A nanobody against the helical face of Pcc1

The binder covers a largely helical surface of the transcription factor Pcc1 from Methanomicrobiales. A short helical stretch and a longer helix together present aliphatic side chains interspersed with polar and charged ones.

The target sequence is: MSSETSDVHEAVFRFMPDEPRLIYAAVLPELEDIGRSSASLSLDEDGCLTLSITGEDVPALRAALNTYLRLVMIAEEMQEVILP

The starting nanobody is: DVQLVESGGGLVNPGGSLRLSCAASGRTSSILVTGWFRQAPGKEREFVVAIFRSGHTVDAVSLEGRFTISRDNAKNTVYLQINSLRPEDTAVYYCASVVPDEYGDDDGDDIFDYWGQGTLVTVSS

Computed backbone of the complex, before any changes:
């Protein structure tokens, strides 16, 4: 079995937060190509957010991940503290 | 690099209002988020409110909307308006900012990259 991996440097995060529309609205306008990477964010009918990031190399991918995941964490501060 | 300087803290009576300022300098065009935190004596630092570059705002639900963030881009300044002040609002208030991670070398310890030195708000009876 070959251990070679694709040259594609991408990450896809799928998550189901409590307030997905608030996170989507806060983060979507901030998505811009950062240097050598690109990103997209989608929200489906079930409330699932998908964050997709492509970078030229691993450092570029990590930089975009660090940036956008931090924005998602900040946006989550708007969610209700108590869950049923 | 970004430098942040808070001002506007002081002694206020309960029920009063106060506006704090966070003046930014340096690479201010790279700021994605500016936020306010506070730390009361003997307590952990807690999130108060933030504003995204797009103008979208996020606030801590437990603060009942008494804290409002706004921005004046011409002055590179973000404001925190605190209304209906209570003794439990006594704390050092910090502003902080997020910038893009350009090199993938973020250590992950803090979500916010740059911090001011803080301004003290004291609410007394």
């Amino acid at each position: 079995m070959s251990s070679e991996t694709s040259d594609v440097h991408e990450a896809v995060f799928r998550f189901m937060p409590d307030e997905p529309r608030l996170i989507y609205a806060a983060v979507l306008p901030e998505l811009e190509d950062i240097g050598r990477s690109s990103a997209s964010l989608s929200l489906d009918e079930d409330g699932c957010l998908t964050l997709s990031i492509t970078g030229e190399d691993v450092p570029a991918l990590r930089a975009a991940l660090n940036t956008y995941l931090r924005l998602v964490m900040i946006a989550e501060e708007m969610q209700e503290v108590i869950l049923p | 690099d970004v430098q942040l300087v808070e001002s506007g803290g002081g002694l206020v009576n309960p029920g009063g209002s106060l506006r704090l300022s966070c003046a930014a300098s340096g690479r201010t065009s790279s700021i994605l988020v500016t936020g306010w935190f506070r730390q009361a004596p003997g307590k952990e630092r807690e999130f108060v409110v933030a504003i995204f570059r797009s103008g979208h705002t996020v606030d801590a639900v437990s603060l009942e909307g008494r804290f409002t963030i706004s921005r004046d881009n011409a002055k590179n300044t973000v404001y925190l308006q605190i209304n209906s002040l209570r003794p439990e609002d006594t704390a050092v208030y910090y502003c902080a900012s997020v910038v893009p991670d350009e090199y993938g070398d973020d250590d992950g310890d803090d979500i916010f990259d740059y911090w001011g030195q803080g301004t003290l708000v004291t609410v007394s009876s």

Residues are numbered sequentially along each chain, without an antibody numbering scheme. Every structure and every verdict on binding here comes from computation, not measurement.

At the outset, the binder's CDR1 touches target Leu71 and Ile74, CDR2 extends from target Ala25 and Glu30 across to Met78, and CDR3 follows the long helix around target Arg70. Each step mutates the parent sequence, meaning the best design so far.

The first step changes arginine 53 to phenylalanine, tyrosine 103 to arginine, aspartate 106 to alanine and aspartate 110 to asparagine. Predicted binding goes down. In CDR2, phenylalanine keeps the backbone hydrogen bond to target Glu30 but cannot replace the arginine's salt bridge, and binder Leu32 loses target Leu71. The other mutations lie at the interface's fringe, so the lost charge pair is a plausible, though unisolated, cause.

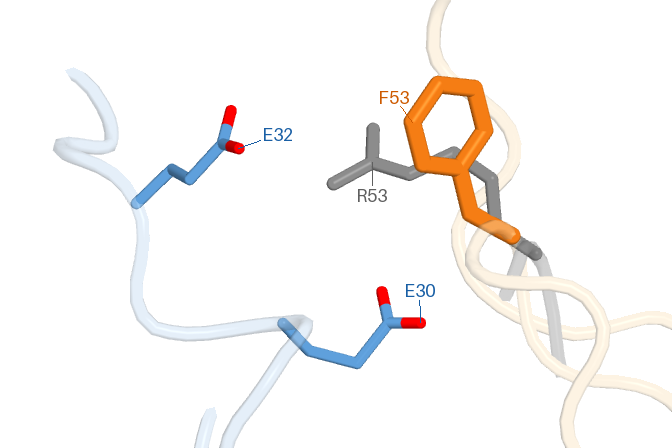
Arginine 53 to phenylalanine near target Glu30 and Glu32, with the old side chain gray, the new one orange and target residues blue. The close-ups each come from a single predicted structure, whose polar contacts are dashed; only those that persist from model to model count as bonds in the text.

The next step changes alanine 50 to tryptophan, threonine 57 to arginine and aspartate 101 to asparagine. The variant ranks far below the parent sequence for predicted binding. Tryptophan reaches target Ile74 and Met78 while Arg57 finds no steady partner, and the pose shifts. Binder Phe52 leaves target Ile74 and Ala75, the Arg53 salt bridge breaks, and position 101 loses target Ala63 and Thr67. The new bulk may displace more than it adds.

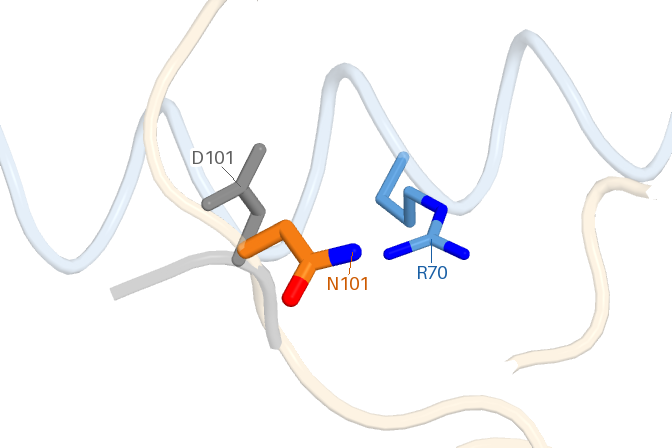
Aspartate 101 to asparagine near target Arg70, with the old binder laid onto the new pose.

Aspartate 59 then changes to isoleucine. The mutant is expected to bind about as the parent sequence does. This CDR2 aspartate only grazes target Met78, and isoleucine makes no lasting contact, so its hydrophobicity apparently goes unused.

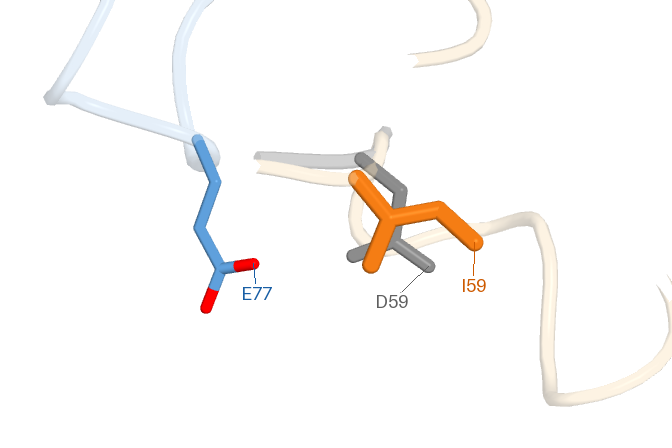
Aspartate 59 to isoleucine near target Glu77.

The following step changes leucine 32 to valine, histidine 56 to methionine, valine 98 to glutamine and isoleucine 111 to aspartate. In silico, affinity declines sharply, and no reliable pose emerges. In the parent sequence, Leu32 meets target Leu71, His56 covers target Ala25 and Ala26, and Ile111 rests against target Met73 and Ile74. Burying a carboxylate there would be costly, but the blame cannot be apportioned.

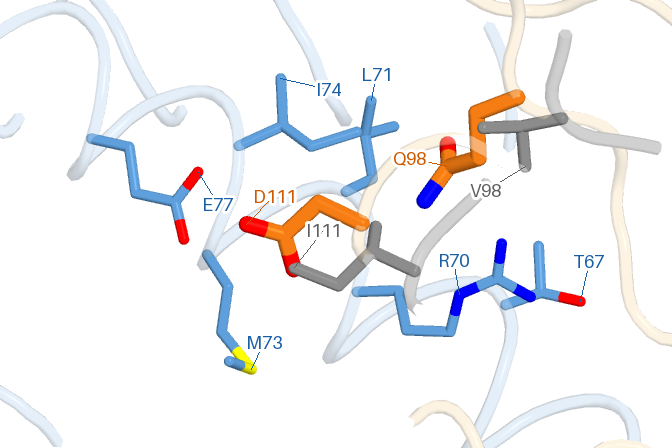
Isoleucine 111 to aspartate and valine 98 to glutamine beside target Arg70, Leu71, Met73 and Ile74.

Leucine 32 next changes to arginine. The variant is modelled as a compromised binder. Leucine's contact with target Leu71 disappears, and arginine merely brushes target Glu30, Asp33 and Tyr68 without forming a salt bridge. Binder Gly104 also loses its backbone hydrogen bond to target Arg62. Nearby acids seem a poor substitute for a hydrophobic contact.

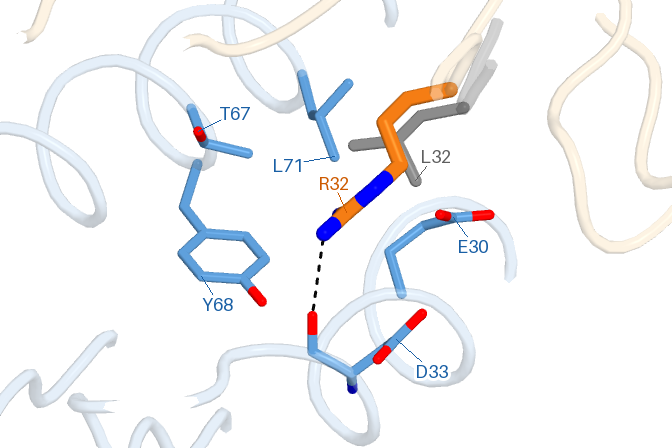
Leucine 32 to arginine among target Glu30, Asp33, Tyr68 and Leu71.

With aspartate 106 to isoleucine, isoleucine 111 to glutamine and phenylalanine 112 to valine, predicted binding comes out much weaker. Position 106 stays peripheral. Glutamine gives up target Met73 and Ile74 and the backbone hydrogen bond to Arg70, while valine no longer reaches Ile74. Together they probably strip CDR3 of its hydrophobic hold on the helix.

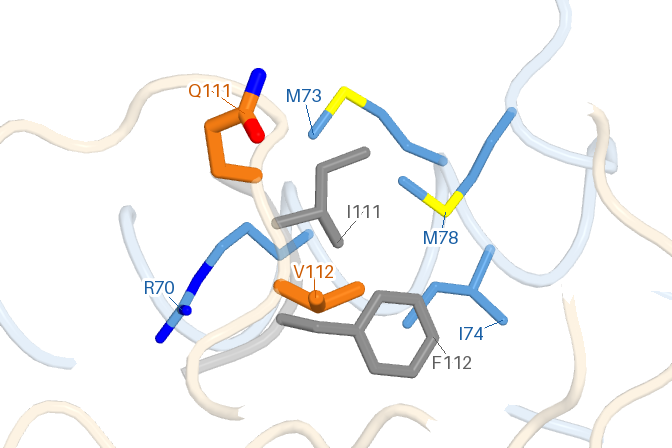
Isoleucine 111 to glutamine and phenylalanine 112 to valine near target Arg70, Met73, Ile74 and Met78.

The next step changes valine 98 to methionine, aspartate 106 to alanine and glycine 108 to methionine. Predicted binding goes up. Where valine hardly reaches the helix, Met98 lies against target Thr67, Arg70, Leu71 and Ile74. Met108 adds contacts with target Asn66, Leu69 and Arg70 that glycine lacks, while Ala106 remains marginal. Long, flexible, nonpolar side chains appear to fill space on both sides of Arg70, though neither is tested alone. All three mutations enter the parent sequence.

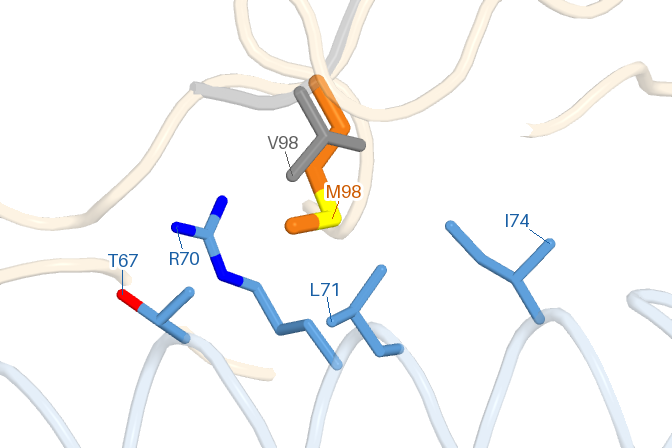
Valine 98 to methionine beside target Thr67, Arg70, Leu71 and Ile74.

Arginine 53 to leucine, phenylalanine 112 to alanine and aspartate 113 to glycine follow together. The mutant should bind far less avidly than the parent sequence, and the prediction yields no dependable pose. The mutations remove the salt bridges from Arg53 to target Glu30 and Glu32, the one from Asp113 to target Arg70, and the aromatic ring on target Ile74. Any of these losses could contribute.

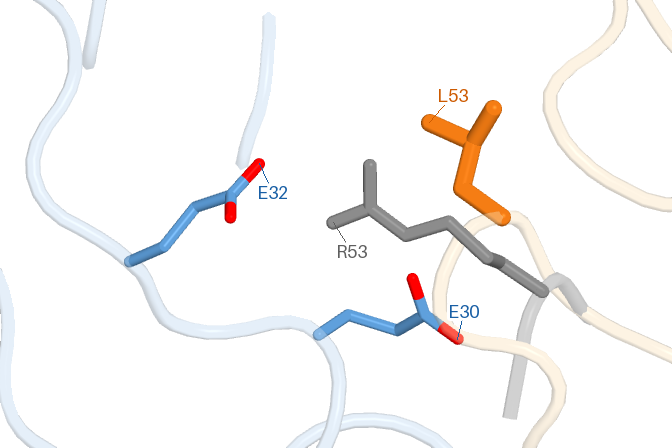
Arginine 53 to leucine near target Glu30 and Glu32.

Valine 33, in CDR1, then changes to tyrosine. Computed affinity falls steeply. Tyrosine retains target Ile74 and adds Leu71, and binder Asp110 gains a backbone hydrogen bond to target Arg70. However, binder Met108 loses its contact with Arg70, Ile111 its hydrogen bond to it, and Ser54 its contact with target Pro29. The ring seems too large to fit without disturbing the neighbouring loops.

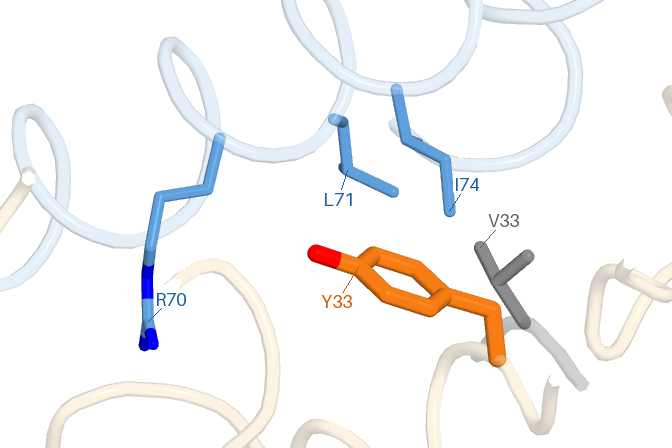
Valine 33 to tyrosine beside target Arg70, Leu71 and Ile74.

The next step changes histidine 56 to phenylalanine, proline 100 to arginine, glutamate 102 to tyrosine and isoleucine 111 to leucine. The variant is predicted to be an improved binder. Proline only skims the target, whereas Arg100 forms a salt bridge with target Glu32, hydrogen bonds to Tyr68 and the Glu30 backbone, and contacts with Ile34 and Thr67. Phe56 keeps target Ala26, Leu111 keeps target Arg70, Met73 and Ile74, and Tyr102 stays peripheral. The arginine's fit to an acidic patch is the likeliest explanation, although it is not isolated. All four mutations are carried forward.

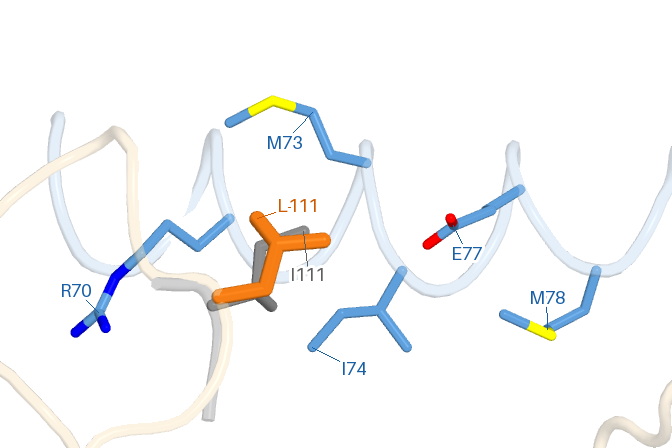
Isoleucine 111 to leucine beside target Arg70, Met73, Ile74 and Met78.

With phenylalanine 52 to arginine, tyrosine 102 to arginine, tyrosine 103 to serine and leucine 111 to proline, modelled binding is much weaker than for the parent sequence. Arg52 keeps target Ala26 and hydrogen bonds to the Leu71 backbone, but gives up the ring's nonpolar contacts with Leu71, Ile74 and Ala75. Pro111 loses target Met73, while positions 102 and 103 remain marginal. A charge in this hydrophobic patch is probably part of the cost.

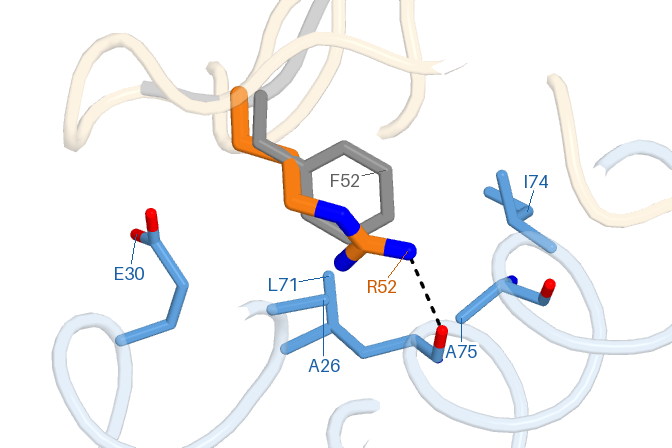
Phenylalanine 52 to arginine among target Ala26, Glu30, Leu71, Ile74 and Ala75.

The following step changes leucine 32 to alanine, valine 33 to proline, aspartate 59 to asparagine and valine 99 to asparagine. Predicted binding drops a long way. Alanine scarcely reaches target Leu71, Asn99 loses the backbone hydrogen bond to target Arg70, and binder Met98 slips off target Ile74. Pro33 does touch target Leu71 and Ile74, and Asn59 finds target Ile82, but such gains apparently cannot repay the central losses.

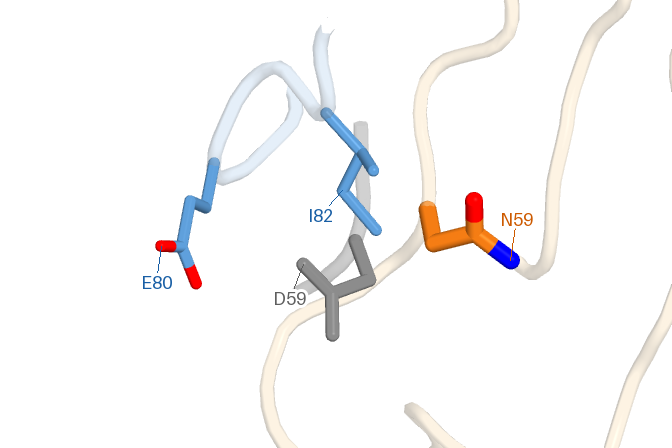
Aspartate 59 to asparagine near target Glu80 and Ile82.

Tyrosine 103 next changes to methionine. The variant ranks below the parent sequence for predicted binding. Both side chains make only glancing contact with target Ala63, yet binder Asp101 loses its hydrogen bond to target Asn66, and Ala106 leaves that residue too. The tyrosine may act indirectly, supporting the shape of CDR3.

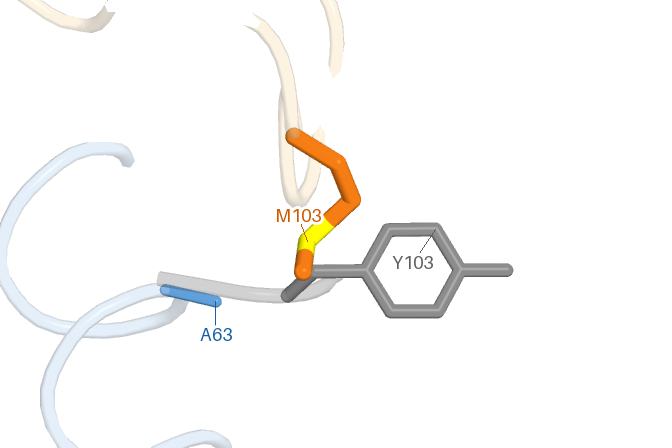
Tyrosine 103 to methionine near target Ala63, with the old binder laid onto the new pose.

Valine 58 to glutamine, aspartate 59 to methionine, glycine 104 to histidine and aspartate 107 to tyrosine come next. The mutant should bind less avidly than the parent sequence. Gln58 keeps target Met78 and reaches Leu22, but brings an amide among nonpolar groups. The other new side chains hardly engage, while binder Phe52 loses target Ile74 and Asp101 loses target Ala63. The contacts single out no one cause.

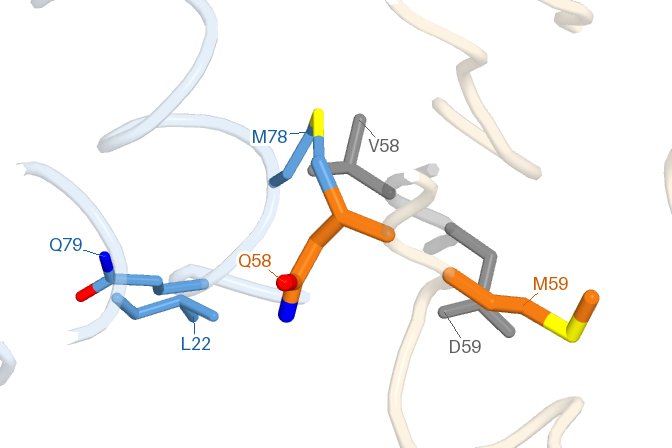
Valine 58 to glutamine and aspartate 59 to methionine near target Leu22, Met78 and Gln79.

Aspartate 105 then changes to phenylalanine. In silico, affinity is on par with the parent sequence, which is retained. Either side chain just grazes target Asn66, and although framework Phe37 of the binder gains target Met78, this CDR3 position appears to contribute little.

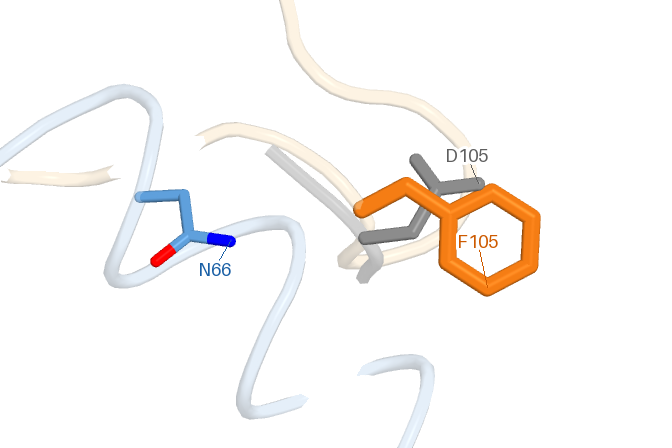
Aspartate 105 to phenylalanine near target Asn66.

The next step changes valine 33 to glutamine. The variant is modelled as a severely compromised binder. Glutamine still touches target Ile74, so the contacts do not explain the drop. Taken with the tyrosine result, it suggests a site suited to a small, nonpolar side chain.

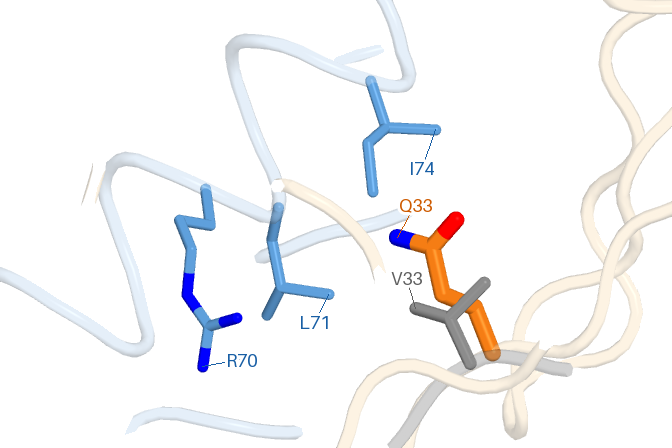
Valine 33 to glutamine beside target Arg70, Leu71 and Ile74.

With valine 58 to leucine, predicted binding comes out stronger than for the parent sequence. The longer CDR2 side chain exchanges target Met78 for Leu22 and Ile74, although binder Phe52 loses target Ala75. Leucine seems to bridge the two helices, and unlike glutamine it does so without a polar group. The mutation joins the parent sequence.

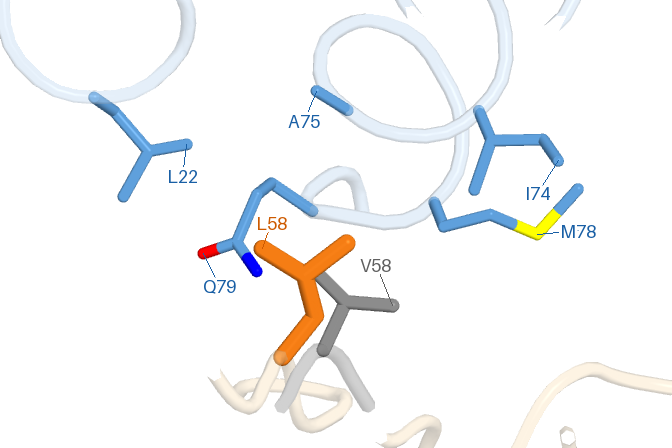
Valine 58 to leucine among target Leu22, Ile74, Ala75 and Met78.

The following step changes phenylalanine 52 to tryptophan, aspartate 101 to serine and leucine 111 to glutamate. Predicted binding goes down. Tryptophan trades target Leu71 for Ile74, Ala75 and Met78, while binder Val33 loses Ile74. Serine preserves the aspartate's contacts and adds a hydrogen bond to target Arg70. Glu111 still meets target Met73 and Ile74 but sits close to target Glu77. Crowding and charge repulsion are both plausible costs.

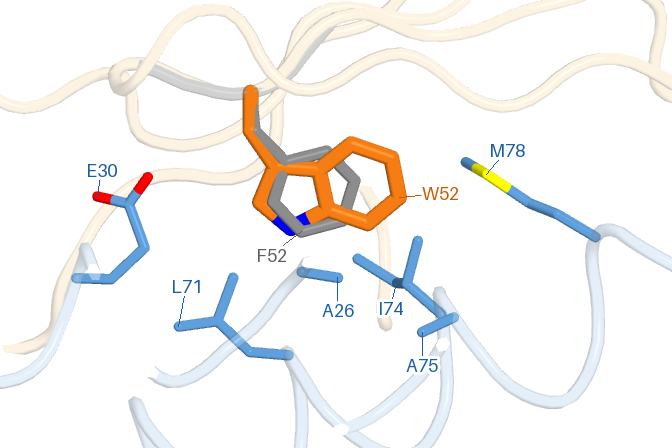
Phenylalanine 52 to tryptophan among target Ala26, Leu71, Ile74, Ala75 and Met78.

Leucine 32 to asparagine, phenylalanine 52 to tryptophan and tyrosine 102 to leucine are then combined. The variant ranks far below the parent sequence for predicted binding. Asn32 and Trp52 both relinquish close contact with target Leu71, Leu102 has no steady partner, and the pose shifts. Hydrogen bonds from binder Val99 to target Arg70 and from Arg100 to target Tyr68 vanish. Uncovering Leu71 may loosen the whole arrangement.

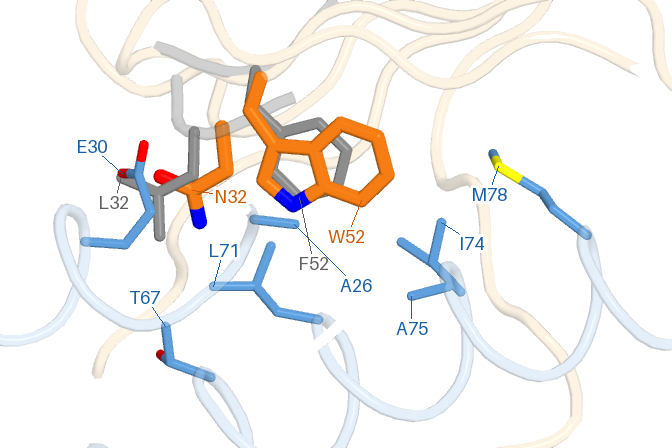
Phenylalanine 52 to tryptophan and leucine 32 to asparagine around target Ala26, Glu30, Leu71 and Ile74.

The best design overall is the one formed by valine 58 to leucine. It differs from the start by Phe56, Leu58, Met98, Arg100, Tyr102, Ala106, Met108 and Leu111, and is predicted to bind far better, with a confidently modelled interface.

Its sequence is: DVQLVESGGGLVNPGGSLRLSCAASGRTSSILVTGWFRQAPGKEREFVVAIFRSGFTLDAVSLEGRFTISRDNAKNTVYLQINSLRPEDTAVYYCASMVRDYYGDADMDDLFDYWGQGTLVTVSS

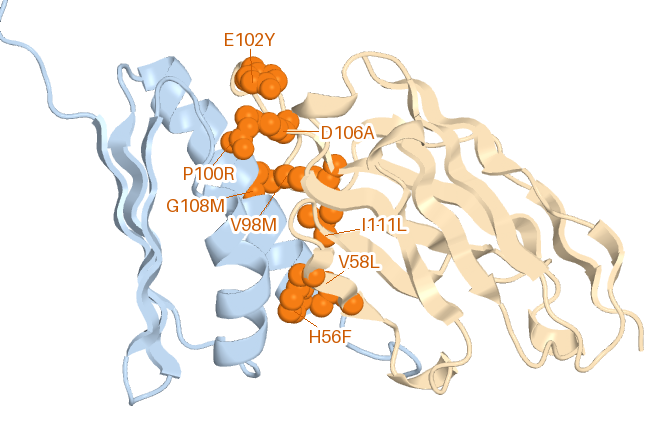
The final complex, with the target pale blue, the binder pale orange and side chains that differ from the start as orange spheres.

The predictions favor a close-fitting hydrophobic cover over target Leu71 and Ile74, extending to Leu22, Met73 and Met78. In the binder this means leucine at 32 and 58, a small nonpolar valine at 33, phenylalanine at 52 and 112, and an aliphatic residue at 111. Methionines at 98 and 108 and phenylalanine at 56 complete the cover, though their support comes from combined mutations.

Around that core, the predictions favor complementary polar groups: binder Arg53 against target Glu30, Arg100 toward target Tyr68 and the nearby acids, Asp101 on target Asn66, and Asp113 against target Arg70, which also bonds to the CDR3 backbone. Tyr103 is worth keeping despite its slight contact, whereas positions 59 and 105 tolerate the hydrophobic replacements tried alone. The predictions disfavor bulk or polarity at 33 and charge at 32 and, less certainly, tryptophan at 50 or 52, charge at 52 and polar or acidic residues at 111.